The target is chloramphenicol acetyltransferase from Flavobacterium: MKQQIDLENWNRKAHFHFFKTFEEPFFGVTAVVDIQNALRFAKEQNQSLFCTYLYCCLKAISEVSALNLRIEDSEVYQYPYSHASATILRPDGTFGFSYIPFYSDFLTFTVAAKQEIVRVQNTSGLFTRTFDEANLIHISTFPNLHFLALSHARKFSISDSCPKITFGKFEKTDNKIAMPVAVHVHHALADGRDVEHFFVAFQKNLNEL

Our starting design is a 70-residue minibinder: SPRTLEELSLSNPEDRAEFVEAAEEYIASGEAPYKTVDEYLAAVKKGEHLVFEYKGEPIILANGKIYRHR

Computed backbone of the complex, before any changes:
Amino acid sequence: MKQQIDLENWNRKAHFHFFKTFEEPFFGVTAVVDIQNALRFAKEQNQSLFCTYLYCCLKAISEVSALNLRIEDSEVYQYPYSHASATILRPDGTFGFSYIPFYSDFLTFTVAAKQEIVRVQNTSGLFTRTFDEANLIHISTFPNLHFLALSHARKFSISDSCPKITFGKFEKTDNKIAMPVAVHVHHALADGRDVEHFFVAFQKNLNEL
Amino acid sequence: SPRTLEELSLSNPEDRAEFVEAAEEYIASGEAPYKTVDEYLAAVKKGEHLVFEYKGEPIILANGKIYRHR
């Protein structure tokens, strides 16, 4: 259940008002995570690697409160966690948006995620259904590119404050499997240290599978 | 979430009744992939994976079993 932030008494009040006026209020950080354990786990459990690390990602989001803040009608709301809106590629080469509910239980999440992916693959168009929750993380993938950096096209006139996370092509190195992850967050709601905490939590969740 | 995943047993009359009611509501919603409760019971036996909501909580079919968060 979301809770409204008392802006007048929020310690980031000044930062919020400063950054929300930026024409480009999102900033981005790209780093790698080691998915060796996630790959092992997914193979052992006969489970989708994407659904496995998406779970770890959303769980990590739930552990970093700033990444669950949203701007709605000029107010700030704190959510306890966020769902995923991932782009899903179809056989015809187009993509559609999915709406994957987050569940803290891994089995529940992965069943729901696979069900939603299949649903989107059997639809056409960009917007495949309505979803009433504002607490989304926008997810994209570059399955064939091990990117070093990434920037997003943005529509400047919209009030979108959802974090954007992109997963790249993983590559095997010495003793690890490195996957690039780009995270873009609304600077009125989050700072660089919040993104650092996310990467620490994400790596921890990947390792604890 | 404080919820725990609990297995429903189709040999338990209360668990079976809960599953049947949940399946009937899902079918009535128009979003269900099956049209009868017997098809859902068969899906469990086949080990099909499915999630749907009942009374605000998920019902999960996986690995030949039925689960509910409580």
């Amino acid at each position: 259940m979301k809770q409204q932030i008392d802006l007048e008494n929020w310690n980031r009040k000044a930062h919020f008002h400063f950054f929300k006026t930026f024409e480009e209020p999102f900033f981005g950080v790209t780093a790698v995570v080691d998915i060796q354990n996630a790959l092992r786990f997914a193979k052992e459990q006969n489970q989708s690697l994407f659904c496995t690390y998406l779970y770890c990602c959303l769980k990590a989001i739930s552990e970093v409160s700033a990444l669950n803040l949203r701007i709605e009608d000029s107010e700030v709301y704190q959510y306890p966690y966020s769902h995923a809106s991932a782009t899903i590629l179809r056989p015809d080469g187009t993509f559609g948006f999915s709406y994957i509910p987050f569940y803290s239980d891994f089995l529940t999440f992965t069943v729901a995620a696979k069900q939603e992916i299949v649903r989107v693959q059997n639809t056409s168009g960009l917007f495949t259904r309505t979803f009433d929750e504002a607490n989304l993380i926008h997810i994209s993938t570059f399955p064939n590119l091990h990117f070093l950096a990434l920037s997003h096209a943005r529509k400047f006139s919209i009030s979108d404050s959802c974090p954007k996370i992109t997963f790249g092509k993983f590559e095997k190195t010495d003793n690890k499997i490195a996957m690039p992850v780009a995270v873009h967050v609304h600077h009125a709601l989050a700072d660089g240290r919040d993104v650092e905490h996310f990467f620490v939590a994400f790596q921890k969740n990947l390792n604890e599978l | 979430s404080p919820r725990t995943l609990e297995e429903l047993s189709l040999s338990n009359p209360e668990d079976r009744a809960e599953f049947v009611e949940a399946a009937e509501e899902y079918i009535a919603s128009g979003e269900a992939p099956y049209k009868t409760v017997d098809e859902y019971l068969a899906a469990v036996k086949k080990g099909e994976h499915l999630v749907f909501e009942y009374k605000g909580e998920p019902i999960i079919l996986a690995n030949g079993k039925i689960y509910r968060h409580r």

Every structure and outcome here is a computer prediction, and none has been measured.

## Candidate 1

We begin with two changes to the binder: serine in place of Arg3, in a loop, and alanine in place of His69, on strand 4. The starting design has no reliable placement on the target, so we can't say what either residue touches. The pair appears to impair predicted binding. The placement stays uncertain, offering no explanation, and the starting design remains the current lead.

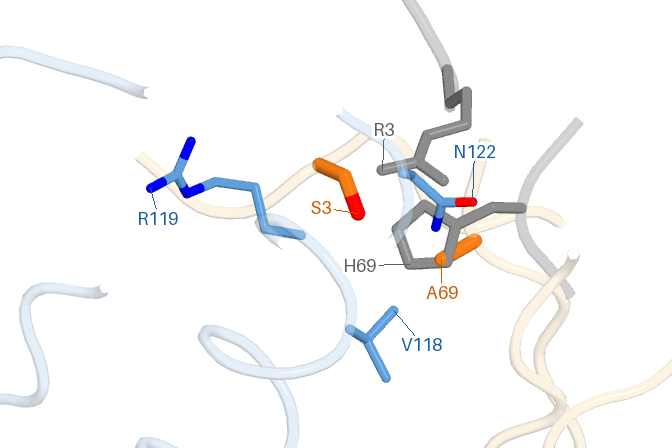
Ala69 and Ser3 replace His69 and Arg3 near target Val118, Arg119 and Asn122, with the old binder laid onto the new pose (old side chains gray, new orange, target blue). In every panel, a dashed line is a polar contact in that particular model; only those that persist from model to model count as bonds in the text.

## Candidate 2

Next come tryptophan in place of loop residue His49 and leucine in place of Tyr67, on strand 4, again with no known contacts. I'd flag this pair as probably looser than the current lead in the model. We still have no trustworthy structure to tell us why, and neither change is kept.

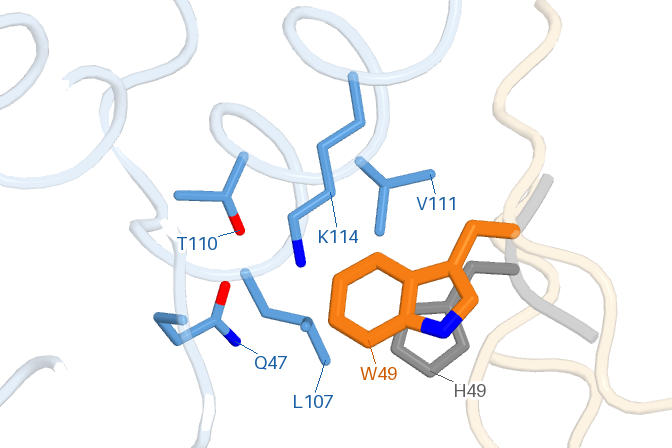
Tryptophan in place of His49, with target Leu107, Val111 and Lys114.

## Candidate 3

Now take aspartate in place of loop residue Ser9 and valine in place of Ile60, on strand 3, whose contacts are likewise unknown. When these enter the current lead, predicted binding improves, and both carry forward. The binder now has a credible position, with Val60 against Thr108 and Val111 of a target helix, while Asp9 makes no lasting contact. The smaller valine may let the strand sit closer, though we can't separate the two changes.

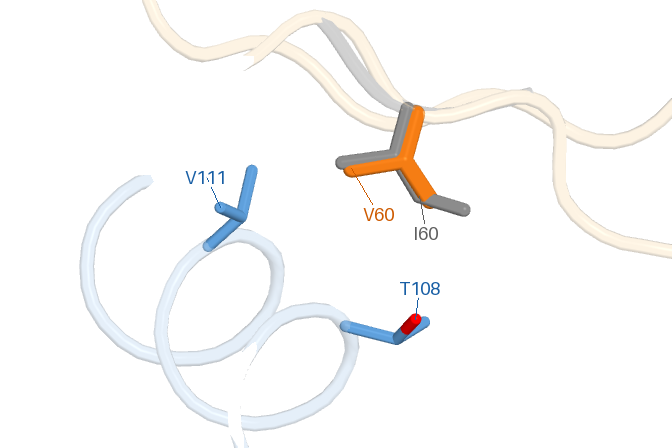
Valine in place of Ile60, with target Thr108 and Val111.

## Candidate 4

On strand 3 we have valine in place of Pro58 and methionine in place of Ala62. The proline rests against target Tyr103 and Thr108, the alanine against target Leu107. Together the changes appear to impair predicted binding severely, and we leave them behind. The binder's position becomes uncertain. Perhaps proline's ring shapes the strand, or methionine is too long for alanine's space.

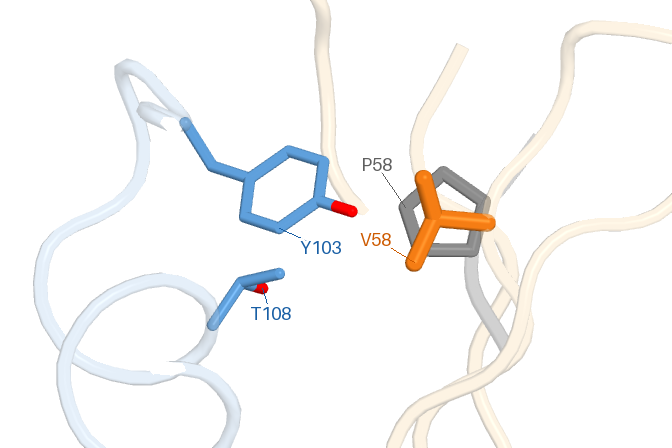
Valine in place of Pro58, with target Tyr103 and Thr108.

## Candidate 5

Here is a single change on strand 1: aspartate in place of Leu5, which lies against target Asp105 and Leu107. The prediction flags it as probably looser than the current lead, so leucine stays. No dependable pose emerges, but a negative charge beside Asp105 would plausibly be repelled.

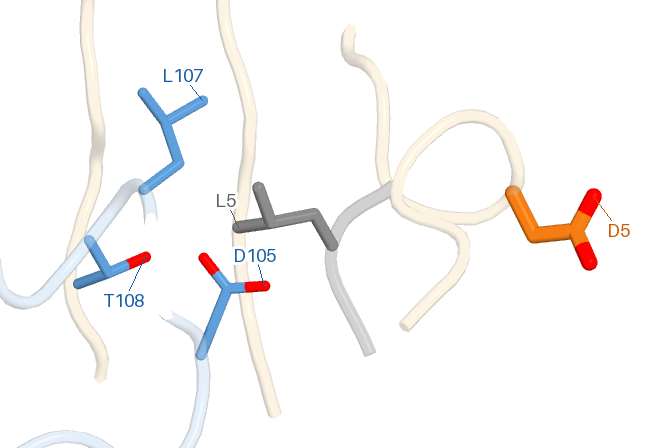
Aspartate in place of Leu5, laid onto the earlier pose, with target Asp105, Leu107 and Thr108.

## Candidate 6

Consider valine in place of His49, which touches target Val111, and methionine in place of Pro58, which meets target Tyr103 and Thr108. When these are introduced, predicted binding is greatly weakened, and the current lead stands. The model can no longer place the binder reliably. Losing proline is a common thread with candidate 4, but each time a second change could be responsible.

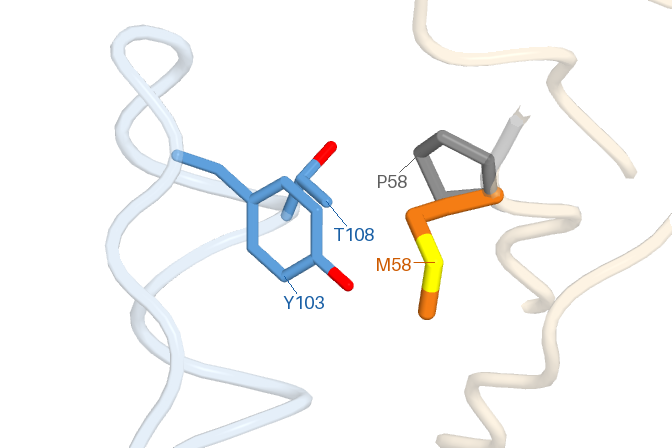
Methionine in place of Pro58, laid onto the earlier pose, with target Tyr103 and Thr108.

## Candidate 7

This candidate has lysine in place of Leu5 and, on strand 2, tyrosine in place of Val51. Leu5 touches target Asp105 and Leu107; Val51 touches target Val111 and Ala112 and makes a backbone hydrogen bond to Gln115. The pair appears to improve predicted binding, and both join the current lead.

Lys5 gives up Leu107 but forms a salt bridge with Asp105. Tyr51 keeps valine's contacts, adds packing against target Tyr103 and Gln115, and hydrogen-bonds to Tyr103. Either the charge pairing or the ring's longer reach could explain the gain.

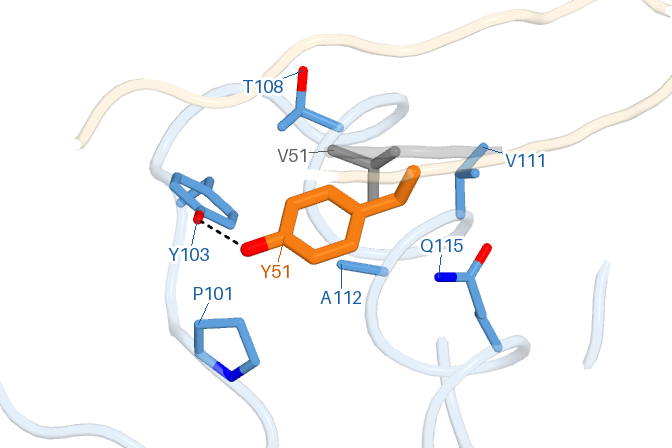
Tyrosine in place of Val51, with target Tyr103, Val111, Ala112 and Gln115.

## Candidate 8

What about tyrosine in place of His49, beside target Val111, and serine in place of Tyr51, which spans target Tyr103 and the helix? Flag these as probably far looser than the current lead, by prediction, so neither stays. The pose becomes unreliable. Serine is presumably too small to cover the ring's surface, though extra bulk at position 49 may also hurt.

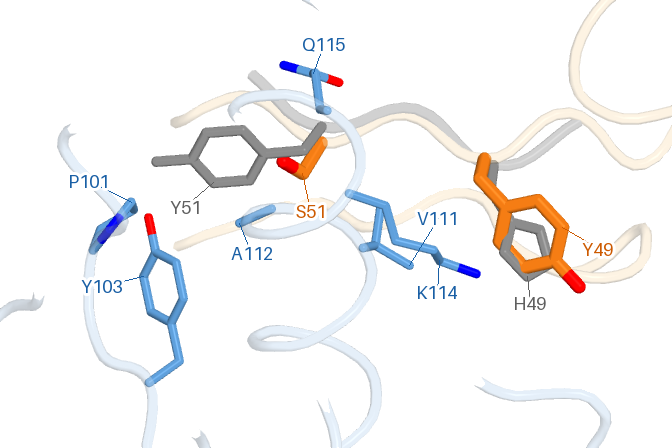
Serine in place of Tyr51 and tyrosine in place of His49, with target Tyr103, Val111 and Gln115.

## Candidate 9

Now we have asparagine in place of both Lys5 and His69. The lysine pairs with target Asp105; the histidine touches Asp105 and target Thr108, hydrogen-bonding to the latter. When both changes go in, predicted binding weakens, and we keep the current lead. Asn5 hydrogen-bonds to Asp105 and Thr108, while Asn69 only grazes them. The new bonds probably don't repay the lost salt bridge and histidine contacts.

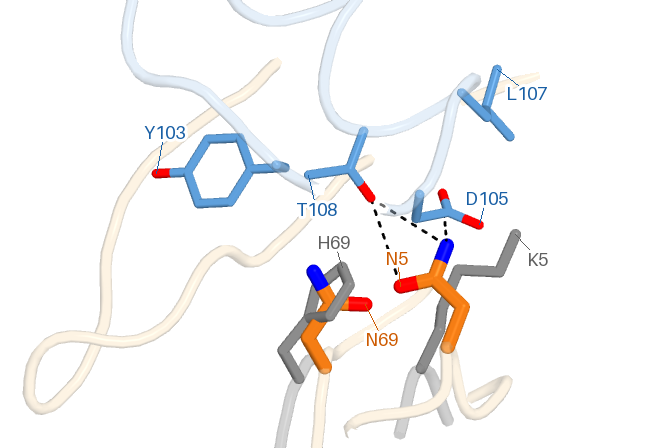
Asparagine in place of Lys5 and His69, with target Asp105 and Thr108.

## Candidate 10

On strand 2 comes leucine in place of Glu53, which just brushes target Tyr103. This appears to improve predicted binding greatly, and it becomes the current lead. Yet leucine also only brushes Tyr103, so the contacts don't explain the gain. One possibility is that a nonpolar side chain at this edge avoids the cost of drawing water away from a charge.

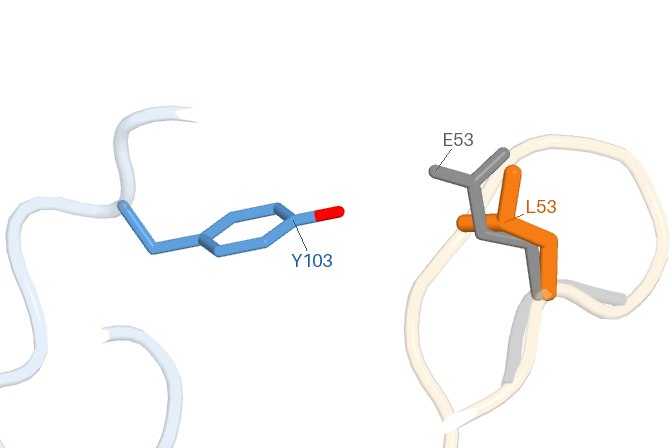
Leucine in place of Glu53, with target Tyr103.

## Candidate 11

At the same spot, on the fringe of target Tyr103, we try glutamine in place of Leu53. The model flags this as probably much looser than the current lead, so leucine remains. Glutamine actually gains a hydrogen bond to Tyr103. That bond may be worth little when water offers the same, which would fit a preference for nonpolar character here.

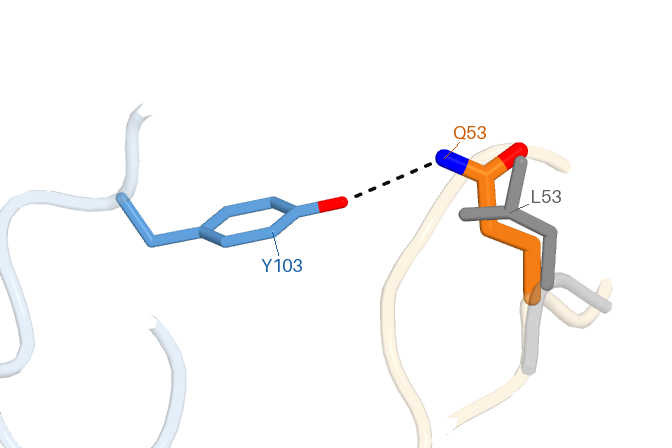
Glutamine in place of Leu53, with target Tyr103.

## Candidate 12

Staying on strand 2, we have phenylalanine in place of Leu50 and valine in place of Tyr51. Leu50 skims target Val111 and Gln115, while Tyr51 reaches from the helix to target Tyr103. With these introduced, predicted binding is weakened, and both are dropped. Phe50 leans on Gln115. Val51 keeps Val111, Ala112 and the backbone bond, but loses Tyr103 and the Gln115 packing, which likely outweighs anything phenylalanine adds.

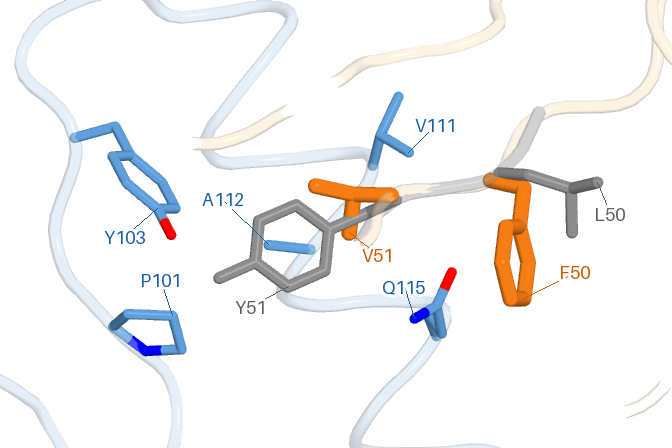
Valine in place of Tyr51 and phenylalanine in place of Leu50, with target Tyr103, Val111, Ala112 and Gln115.

## Candidate 13

Next are methionine in place of Tyr51 and lysine in place of Pro58. Both old residues touch target Tyr103 and the helix. The combination appears to impair predicted binding sharply, leaving the current lead unchanged. There's no reliable pose to inspect, but swapping two rings for flexible chains may dismantle the packing around Tyr103.

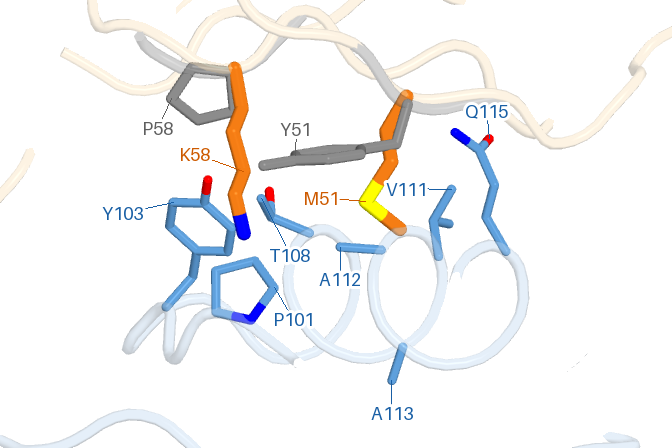
Methionine in place of Tyr51 and lysine in place of Pro58, laid onto the earlier pose, with target Tyr103, Thr108 and Val111.

## Candidate 14

Take leucine in place of Lys5, the partner of target Asp105, and aspartate in place of Leu53, at the edge of target Tyr103. I'd flag these as probably far looser than the current lead in the model, and neither is retained. The placement turns uncertain. Since candidate 3 had a credible pose with Leu5, I suspect Asp53, although losing the salt bridge may contribute.

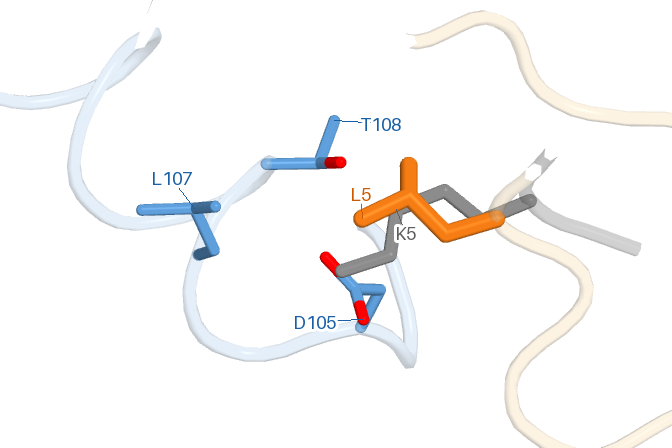
Leucine in place of Lys5, with target Asp105, Leu107 and Thr108.

## Candidate 15

Here we have alanine in place of Ser1, a loop residue without steady target contact, and arginine in place of Lys5, beside target Asp105. When they're introduced, predicted binding is essentially unchanged, and the current lead stays. Ala1 makes no steady contact either. Arg5 preserves the salt bridge and also touches target Leu107, suggesting that either positive side chain can serve.

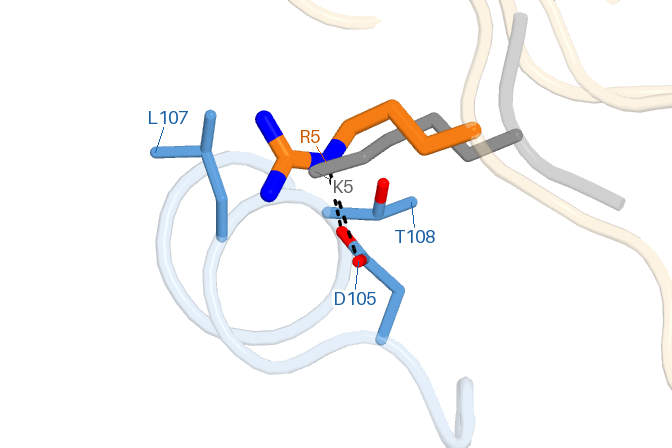
Arginine in place of Lys5, with target Asp105, Leu107 and Thr108.

## Candidate 16

Now come aspartate in place of Asn12, a loop residue with no regular target partner, and arginine in place of Leu53, which grazes target Tyr103. These appear to impair predicted binding greatly and are set aside. Asp12 finds no steady partner and Arg53 still grazes Tyr103, but the binder's Tyr51 loses its packing against target Gln115. A bulky charge at position 53 may disturb that neighbour, though arginine isn't tested alone.

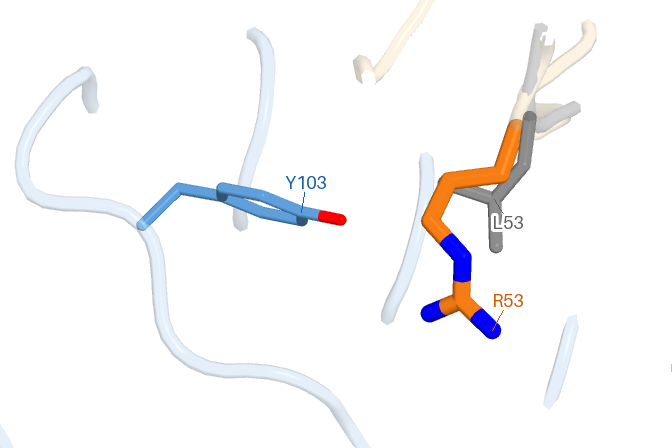
Arginine in place of Leu53, with target Tyr103.

## What this target wants

The best design overall is candidate 10, predicted to bind far better than the start: SPRTKEELDLSNPEDRAEFVEAAEEYIASGEAPYKTVDEYLAAVKKGEHLYFLYKGEPIVLANGKIYRHR

It carries five changes: Lys5, Asp9, Tyr51, Leu53 and Val60.

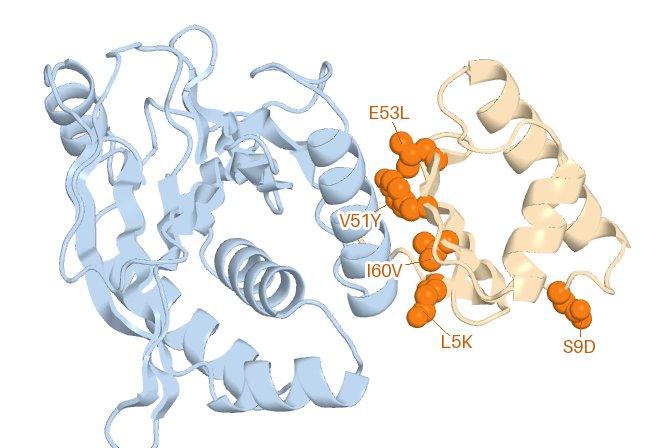
The final complex, with the target pale blue, the binder pale orange and side chains that differ from the start as orange spheres.

The predictions favor binder strands laid against the target helix from Leu107 to Gln115 and the adjoining Tyr103 and Asp105. They favor lysine or arginine at binder position 5, facing Asp105, and tyrosine at 51, linking the helix to Tyr103. At 53, single changes clearly favor leucine over glutamate or glutamine, despite its slight contact.

The rest of the modelled interface rests on compact side chains, Pro58, Val60 and Ala62, flanked by rings: His49 on target Val111, Tyr67 on target Leu107, and His69 hydrogen-bonded to target Thr108. These positions change only in pairs, so their individual needs are less certain.

The predictions argue against aspartate at 5 and polar or charged residues at 53, and, more tentatively, against giving up Tyr51 or Pro58.